Lessons from a Computed Antibody Design Series Against PadR

The target is PadR, a bacterial transcriptional regulator of the PadR family, and the binder is an antibody Fv with a heavy and a light chain, each numbered sequentially from its first residue.

Target sequence: MDPDKYNTLRKGLLEFLILGIVSSGRVYVAEMMQRLSKTDFATQEGTLYPLLSKMRREQLLDYEWQESETGPPRKYYKLAAAGRKQLAEFREYWKSLTSLIDELGKPSCK

Starting binder, heavy and light chains: VH: EVQLVQSGAEVKKPGESLKISCKGSGYSFTSFYIGWVRQMPGKGLEWMGFIKPDNSKTNYAPSFQGQVTISADKSISTAYLQWSSLKASDTAMYYCARSPDPTDPGVYGSWGQGTLVTVSS VL: DIQMTQSPSSLSASVGDRVTITCRASQSVYDELAWYQQKPGKAPKLLIYAADNLQSGVPSRFSGSGSGTDFTLTISSLQPEDFATYYCQQYFYLPLTFGQGTKVEIK

This is the structural model for those sequences.
């Protein structure tokens, strides 16, 4: 499949994938990149950090610094309340969209 | 109406101990980091460290690690900055500050009025 | 530690002038850069966060731009109350670090 075919849709989905990744617990950026790298949504720090900053300003994520045994404290991200809500709403919307596509594709019946 | 009200100016001698306070009001005290910033006379701003009051987790700038203690008493919504043995070089203005919201703990949107500490023989 | 270098260290300007202050980080802090204003004898006041986001209650003549290592604070039309010292501060890494300050004086 040509990865550019769905480029507009993929850009819109990246934020929700990040919400999904972070929903399981507190996540470092390196972990986000590793998990995304195994998918069609691989990205780089130069793209990911500005997106994370935007999502924090929208109050979808927050972060804390965690002490590291081998270096300076490292930031990790977690869901804020609005982020949990938006992820839950998106999951329901995605189910409904899938059902709608199937339903509207059915032949007309009387 | 977030307010950070600091304790009053102090005049001390070298070797004395000191604990200055920063009382927060108008918000959920335990939800926000409180940072401490030093400004020596005629100089710029230096970050000393911060504390998250709900779990007392602290981070210090390397130059202040072991030189001061940052603590909080969440029952009275108060953060503290403490020296066990003051030096003349500790003469400075000390500010406490709080982030504008919990999602941005590294930026300071609300500031206390400052506590001037003068250490002279 | 990330060094933040402001330029110029001081400047003289007249009311109505456009003023530009720059801040350079020793390595990328992406967009996690704040600007503060401090008047003599007063606590600092947050102006800009996330490089270009205006803090609530700050006049629209203040603006920020830049990303990565190079950042700019602009005052489009200097007012009498804007004569102060301005500091940039990065918050991507610990320790948090400030620039050395830029003093804006009346000409």
């Amino acid at each position: 499949m040509d990865p550019d075919k769905y480029n507009t849709l993929r850009k819109g989905l990246l934020e929700f994938l990040i919400l999904g990744i972070v929903s399981s617990g507190r996540v470092y950026v390196a972990e986000m990149m590793q998990r995304l790298s195994k998918t069609d949504f691989a990205t780089q720090e130069g793209t990911l950090y500005p997106l994370l900053s935007k999502m924090r300003r929208e109050q979808l994520l927050d972060y804390e610094w965690q002490e590291s045994e081998t270096g300076p404290p490292r930031k990790y991200y977690k869901l804020a309340a609005a982020g949990r809500k938006q992820l839950a709403e998106f999951r329901e919307y995605w189910k409904s969209l899938t059902s709608l596509i199937d339903e509207l594709g059915k032949p007309s019946c009387k | 109406e977030v307010q950070l009200v600091q304790s009053g100016a102090e005049v001390k001698k070298p070797g004395e101990s000191l604990k200055i306070s920063c009382k927060g009001s108008g918000y959920s005290f335990t939800s926000f980091y409180i940072g401490w910033v030093r400004q020596m006379p005629g100089k710029g701003l230096e970050w000393m460290g911060f504390i998250k009051p709900d779990n007392s987790k602290t981070n210090y700038a390397p130059s202040f690690q072991g030189q001061v203690t940052i603590s909080a008493d969440k029952s009275i919504s108060t953060a503290y900055l403490q020296w066990s043995s003051l030096k003349a070089s500790d003469t400075a203005m000390y500010y406490c500050a709080r982030s504008p919201d919990p999602t941005d703990p590294g930026v300071y949107g609300s500031w206390g009025q400052g506590t001037l500490v003068t250490v002279s023989s | 530690d990330i060094q933040m270098t402001q330029s110029p260290s001081s400047l003289s300007a007249s009311v109505g002038d456009r003023v530009t202050i720059t801040c350079r980080a020793s390595q990328s802090v992406y967009d996690e850069l704040a600007w503060y204003q401090q008047k003599p004898g007063k606590a600092p006041k947050l102006l800009i966060y996330a490089a270009d986001n205006l803090q609530s209650g700050v006049p629209s003549r203040f603006s920020g731009s830049g990303s990565g290592t190079d950042f700019t604070l602009t005052i489009s039309s200097l007012q009498p109350e804007d004569f102060a010292t301005y500091y940039c501060q990065q918050y991507f890494y610990l320790p948090l670090t400030f620039g050395q300050g830029t003093k804006v004086e009346i000409k």

Everything described here, structures and effects alike, is computed by a structure prediction model rather than measured, and real binding may differ.

Q: Would heavy Asp54Glu, in CDR-H2, help or hurt the interaction with the target?

A: Neither, really; predicted affinity stays about the same, and the starting design remains the baseline. Asp54 makes no steady contact with the target, and neither does Glu54. The mutation keeps the negative charge and adds a little length, at a position where the model shows nothing for either side chain to hold. A small effect is what one would expect.

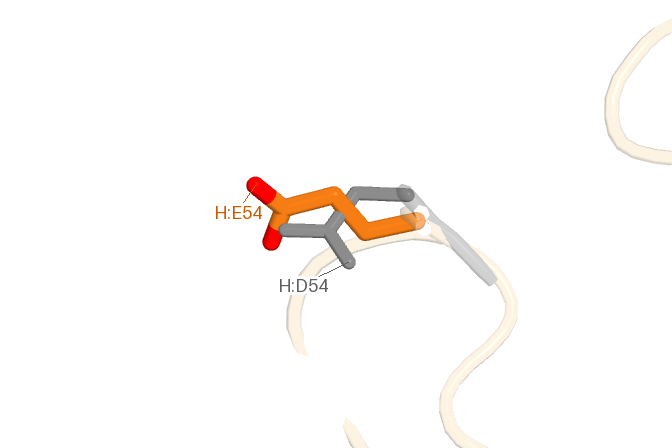
Close-up of heavy Asp54Glu, with the old side chain in gray and the new one in orange; no target residue, which would be blue, is close enough to be drawn. Here and below, any dashes link polar atoms that lie close in one sampled model; the text follows the consensus of the predictions, so the two can differ.

Q: Summarise the binding consequence of the heavy Tyr33His + heavy Gly106Tyr + light Phe92Pro variant for the target.

A: Greatly reduced binding, by prediction, so the baseline is unchanged. In the baseline, light Phe92 in CDR-L3 packs against target Tyr49. Heavy Tyr33 in CDR-H1 only grazes target Glu64, and heavy Gly106 in CDR-H3 lies at the edge of target Tyr63 and Trp65. For the variant, the model settles on no reliable placement, so the new contacts cannot be read. Losing the aromatic ring of Phe92 may contribute, but three mutations arrive together and none can be singled out.

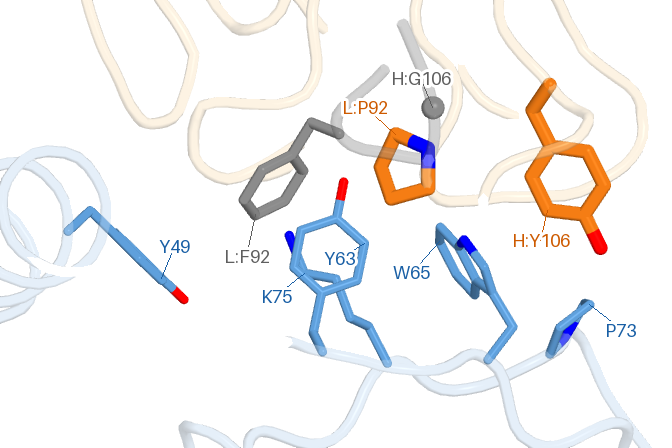
Close-up of light Phe92Pro and heavy Gly106Tyr, with target residues Tyr49, Tyr63, Trp65, Pro73 and Lys75.

Q: Does the light Leu94Met variant, changed in CDR-L3, lose affinity for the target?

A: Yes, affinity is lost, plainly though not drastically, in the model's estimate. The baseline stands. Leu94 packs against target Trp65 and Pro73, a greasy patch that suits a greasy side chain. Methionine is also hydrophobic, so polarity is not the obvious problem; its longer, more flexible chain may simply fit less well. That remains a guess, because the variant's interface is not predicted with confidence.

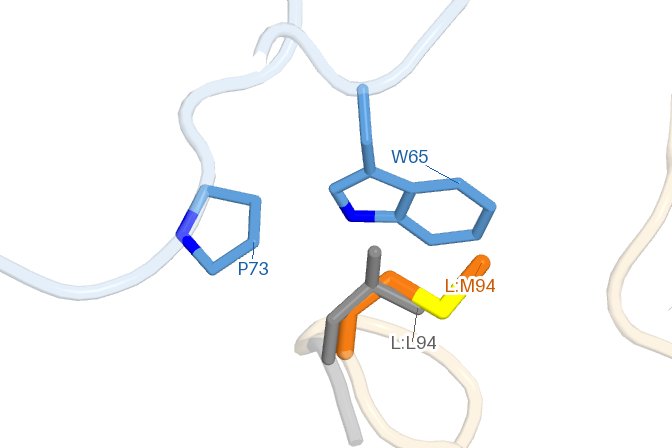
Close-up of light Leu94Met beside target residues Trp65 and Pro73.

Q: Assess whether the heavy Asp101Tyr variant, changed in CDR-H3, is likely to gain or lose affinity for the target.

A: Likely to gain affinity, by a plain margin in the prediction, and this variant becomes the new baseline. Asp101 comes only marginally near target Gln59, whereas Tyr101 packs against it. The larger aromatic side chain probably covers more of the target's surface. Elsewhere, the backbone of light Phe92 gains a hydrogen bond to target Lys75. There are costs too: heavy Thr103 gives up a backbone hydrogen bond to target Arg56, and light Leu96 no longer packs against target Trp65. The prediction favors the exchange overall.

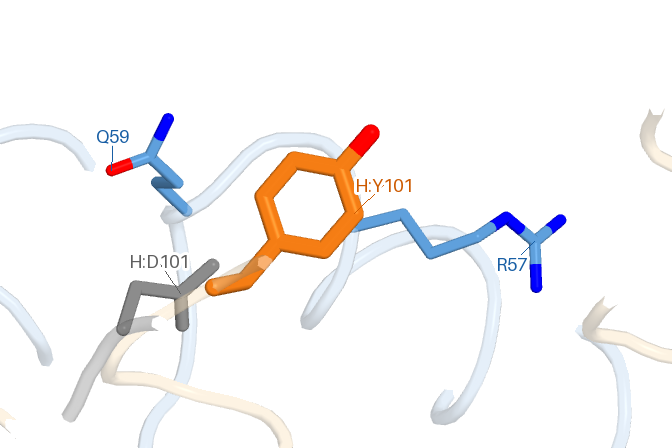
Close-up of heavy Asp101Tyr with target residues Arg57 and Gln59.

Q: Is this binder improved by heavy Phe50Met + light Tyr30Leu + light Leu94Val?

A: It appears not; predicted binding worsens greatly, and the Tyr101 design stays the baseline. There, heavy Phe50 in CDR-H2 packs against target Trp65, and light Leu94 covers Trp65 and Pro73. Light Tyr30 in CDR-L1 hydrogen-bonds to target Glu45 and packs against Glu45, Gly46 and Tyr49. Leucine cannot make a side-chain hydrogen bond, so the Glu45 link is one plausible loss. The variant has no dependable predicted interface, however, and the blame cannot be divided among the three mutations.

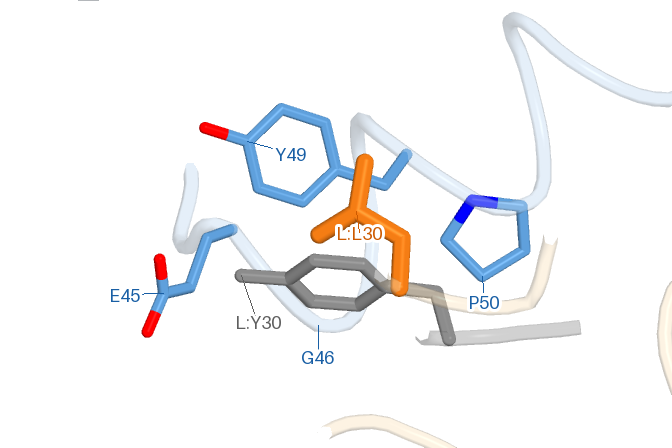
Close-up of light Tyr30Leu with target residues Glu45, Gly46, Tyr49 and Pro50.

Q: Does heavy Phe50Trp + light Glu32Gln + light Phe92Val reduce the binder's affinity for the target?

A: Yes, affinity seems to decrease, and by a large predicted amount; the baseline does not move. Light Glu32, in CDR-L1, forms salt bridges with target Arg56 and Lys75. Glutamine is nearly the same size but uncharged, so it cannot keep them. Light Phe92 packs against target Tyr49 and uses its backbone to bond with Lys75, while heavy Phe50 packs against Trp65. The lost charge is a reasonable suspect, but the other two mutations may matter as much, and the variant's own contacts are too uncertain to settle it.

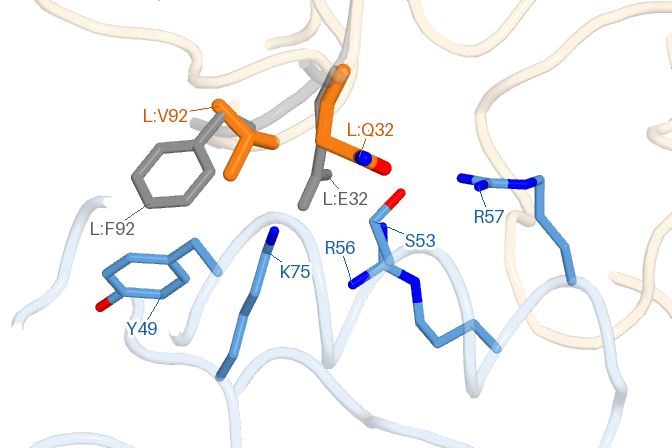
Close-up of light Glu32Gln and light Phe92Val, with the variant laid onto the earlier design's pose, beside target residues Tyr49, Ser53, Arg56, Arg57 and Lys75.

Q: Would heavy Phe50Asp + heavy Asp104Lys + light Tyr30Asp help or hurt the interaction with the target?

A: Hurt, and severely, according to the prediction. The baseline is kept. Its heavy Asp104, in CDR-H3, forms a salt bridge with target Arg56; lysine would set a positive charge near another positive charge. Light Asp30 would bring a negative charge to the place where Tyr30 meets target Glu45, and heavy Asp50 would replace a ring that packs against Trp65. All three look like poor matches, yet no trustworthy pose shows which does the harm.

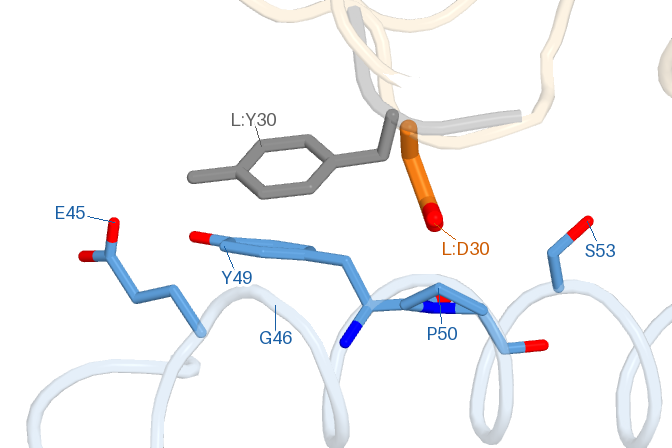
Close-up of light Tyr30Asp, with the variant laid onto the earlier design's pose, beside target residues Glu45, Gly46, Tyr49, Pro50 and Ser53.

Q: Summarise the binding consequence of the heavy Pro105Lys variant, changed in CDR-H3, for the target.

A: Enhanced binding, plainly so in the prediction, and the variant becomes the baseline, carrying Tyr101 and Lys105 together. Pro105 packs against target Tyr63. Lys105 keeps that packing and adds a salt bridge with target Asp62, a hydrogen bond from its side chain to the backbone of Tyr63, and another from its own backbone to Tyr63. The opposite charges of lysine and Asp62 probably help. Heavy Tyr33 also gains a hydrogen bond to target Glu64, and heavy Thr103 now packs against Gln59.

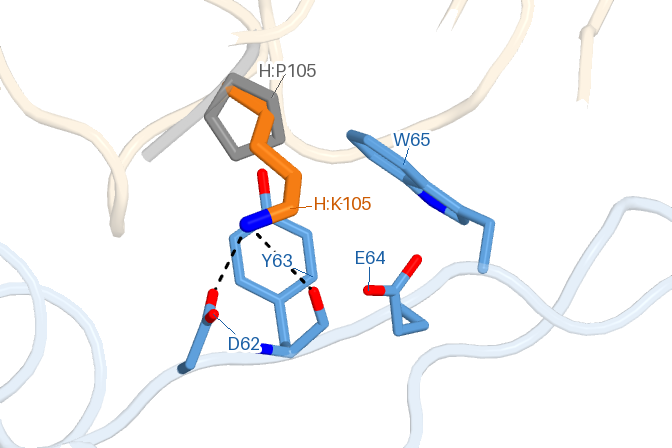
Close-up of heavy Pro105Lys with target residues Asp62, Tyr63, Glu64 and Trp65.

Q: Does the light Tyr93Gln variant, changed in CDR-L3, lose affinity for the target?

A: No, affinity is preserved, at about the same predicted level, and the baseline is not replaced. Tyr93 has no steady contact with the target, while Gln93 packs against target Pro72. One extra contact does not guarantee a gain; this one probably adds little by itself.

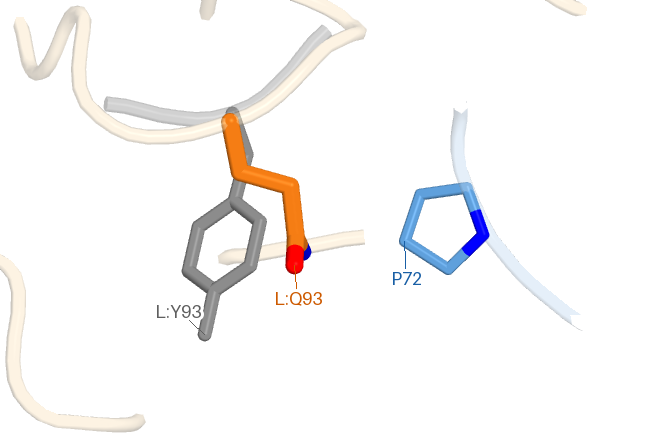
Close-up of light Tyr93Gln beside target residue Pro72.

Q: Assess whether the light Ala50Trp variant, changed in CDR-L2, is likely to gain or lose affinity for the target.

A: Likely to lose affinity, by a plain predicted margin, so the baseline holds. Ala50 packs against target Arg57. Trp50 reaches more, packing against Ser53, Arg56 and Arg57, and light Asp52 gains a salt bridge with Arg57. Meanwhile, the heavy chain loses the Asp104 salt bridge with Arg56 and the packing of Thr103 on Gln59 and Leu61. The bulk of tryptophan may be accommodated at the expense of those contacts.

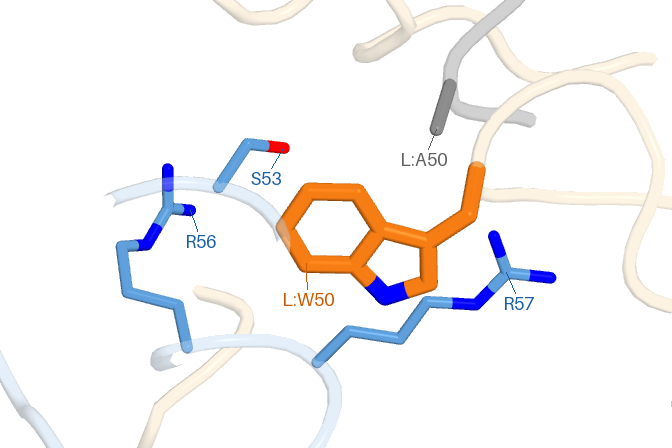
Close-up of light Ala50Trp with target residues Ser53, Arg56 and Arg57.

Q: Is this binder improved by light Leu94Glu, in CDR-L3?

A: It appears not; binding worsens by a large predicted amount, and the baseline remains. Leu94 packs against target Trp65 and Pro73, but Glu94 keeps only the Trp65 contact. A charged side chain is probably a poor partner for this hydrophobic patch. The losses spread to the heavy chain: Phe50 no longer packs against Trp65, Asn59 drops its hydrogen bond to target Glu67, and Asp104 loses its salt bridge with Arg56.

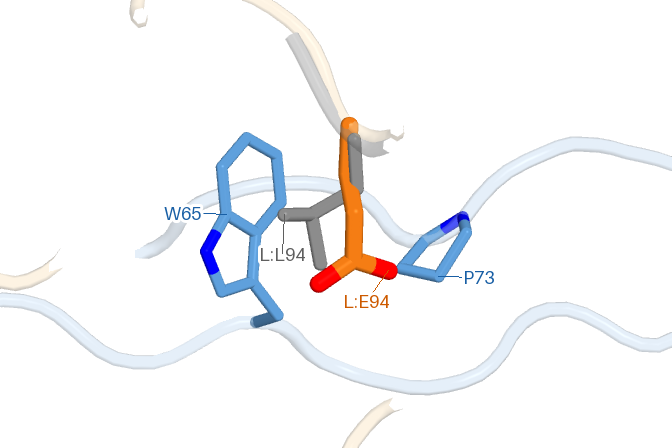
Close-up of light Leu94Glu with target residues Trp65 and Pro73.

Q: Does heavy Tyr33Asp + light Glu32Lys + light Phe92Leu reduce the binder's affinity for the target?

A: Yes, affinity seems to decrease, with a large drop predicted and no change of baseline. Light Glu32 packs against target Ser53 and forms salt bridges with Arg56 and Lys75; Lys32 would face those positive residues with a positive charge. Heavy Tyr33 hydrogen-bonds to target Glu64, where aspartate would bring like charges together. Leu92 keeps some greasiness but not the ring that packs against Tyr49. Charge repulsion is a likely contributor, though the variant's pose is unreliable and the three effects cannot be separated.

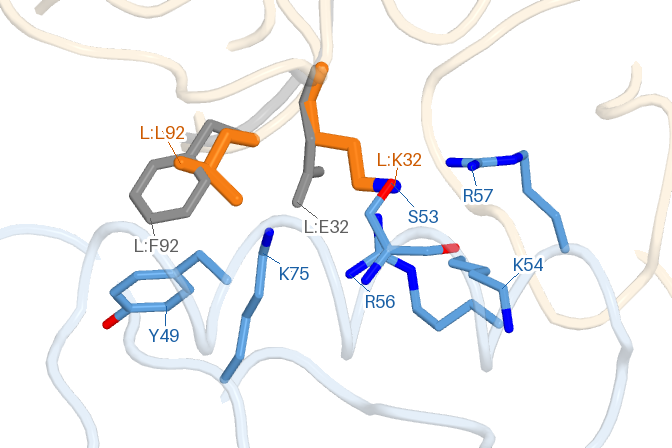
Close-up of light Glu32Lys and light Phe92Leu, with the variant laid onto the earlier design's pose, beside target residues Tyr49, Ser53, Lys54, Arg56, Arg57 and Lys75.

Q: Would heavy Thr103Gln + heavy Asp104Asn + heavy Gly106Ala, all in CDR-H3, help or hurt the interaction with the target?

A: Hurt, by a large margin in the prediction; the baseline stays put. Thr103 hydrogen-bonds to the backbone of target Arg56 and packs against Arg56, Gln59, Leu61 and Asp62. Gln103 loses that hydrogen bond and the Leu61 contact. Uncharged Asn104 cannot form the salt bridge that Asp104 makes with Arg56, which probably matters. Ala106, like Gly106, only skirts Tyr63. Lys105 also loses its backbone hydrogen bond to Tyr63, and light Asp31 its packing on Pro50, while heavy Lys52 gains packing on Glu64. The individual shares of the damage stay unknown.

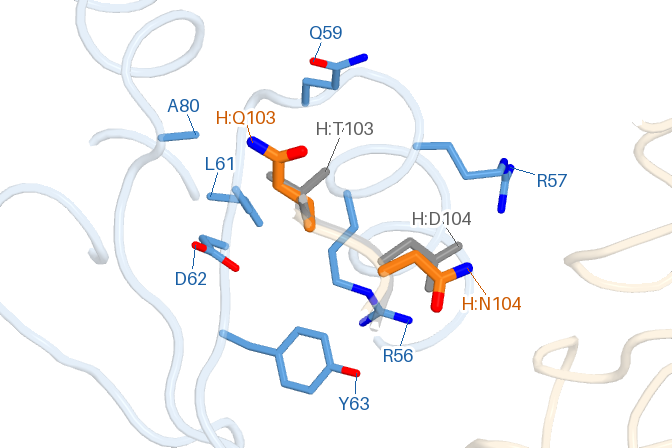
Close-up of heavy Thr103Gln and heavy Asp104Asn with target residues Arg56, Arg57, Gln59, Leu61, Asp62, Tyr63 and Ala80.

Q: Summarise the binding consequence of the light Glu32Asp variant, changed in CDR-L1, for the target.

A: Reduced binding, by a plain predicted amount, leaving the baseline in place. Asp32 keeps the negative charge and both salt bridges, with Arg56 and Lys75, but loses the packing against Ser53. Its shorter side chain probably fills the site less well. Two other contacts vanish: heavy Tyr33 with Glu64, and the salt bridge between light Asp31 and Arg57.

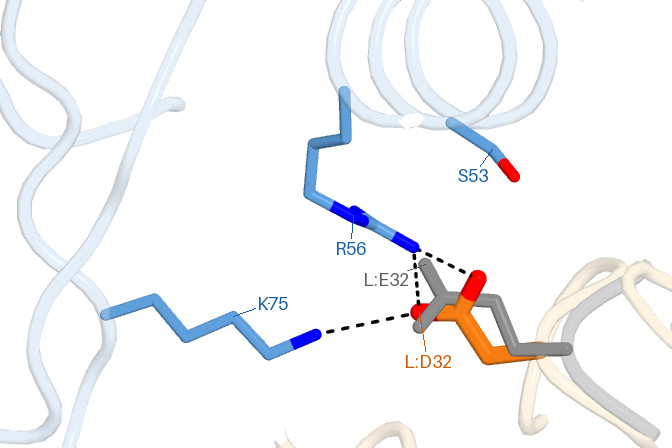
Close-up of light Glu32Asp with target residues Ser53, Arg56 and Lys75.

Q: Does the heavy Lys52Asn + light Ala50Gly + light Tyr93Gln variant lose affinity for the target?

A: No, it gains affinity, plainly so in the prediction, and all three mutations enter the baseline. Yet the contacts do not explain why. Heavy Lys52, in CDR-H2, gives up a salt bridge with target Glu64, and Asn52 merely brushes that residue. Light Gly50 touches Arg57 less than Ala50 does, and Lys105 loses its hydrogen bond to the backbone of Tyr63. Gln93 packs against Pro72, but that mutation alone changes little in an earlier variant. The gain may come from Asn52, Gly50 or the combination.

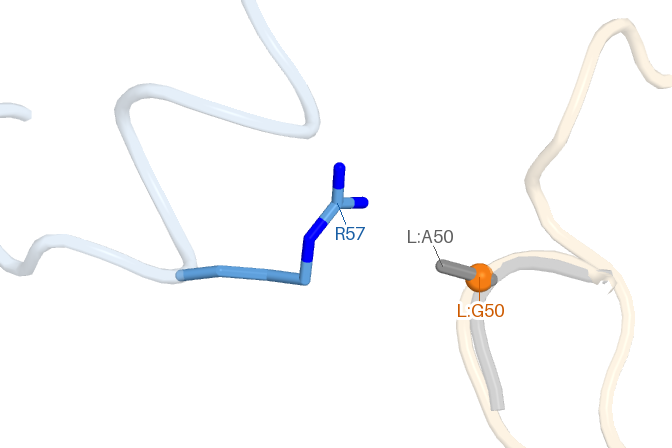
Close-up of light Ala50Gly beside target residue Arg57.

This last variant is the overall best, and its predicted affinity is far better than that of the starting design. It carries heavy Lys52Asn, Asp101Tyr and Pro105Lys with light Ala50Gly and Tyr93Gln.

Final binder, heavy and light chains: VH: EVQLVQSGAEVKKPGESLKISCKGSGYSFTSFYIGWVRQMPGKGLEWMGFINPDNSKTNYAPSFQGQVTISADKSISTAYLQWSSLKASDTAMYYCARSPYPTDKGVYGSWGQGTLVTVSS VL: DIQMTQSPSSLSASVGDRVTITCRASQSVYDELAWYQQKPGKAPKLLIYGADNLQSGVPSRFSGSGSGTDFTLTISSLQPEDFATYYCQQYFQLPLTFGQGTKVEIK

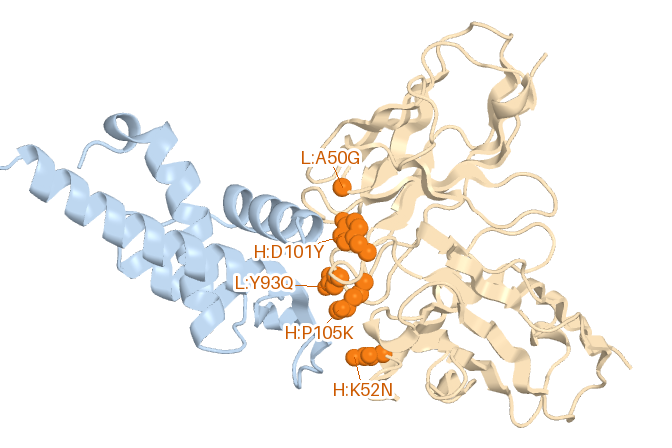
The whole final complex, with the target in pale blue, the binder in pale orange, and the side chains that differ from the start as orange spheres.

What, then, does this target want from a binder? The predictions favor a leucine at light 94, against Trp65 and Pro73: methionine and glutamate each do worse alone, and valine appears only in a losing combination. They favor glutamate at light 32, facing Arg56 and Lys75, since even aspartate costs affinity. In heavy CDR-H3, they favor tyrosine at 101, which in the final design packs against Arg57, and lysine at 105, paired with Asp62.

Other positions call for more caution, because they change only in company. Heavy Phe50 against Trp65, light Phe92 against Tyr49 and light Tyr30 near Glu45 look worth keeping as aromatics, although tryptophan at heavy 50 also sits in a losing combination. Heavy Asp104 suits Arg56 by charge, and heavy Thr103 and Tyr33 hold useful hydrogen bonds, but no variant tests any of them alone.

What to avoid, on these predictions, is charge on the Trp65 and Pro73 patch, bulk at light 50, and probably positive charge facing Arg56 and Lys75. Nor should contacts simply be counted: tryptophan at light 50 touches more of the target and does worse, while the last variant gives up contacts and does better.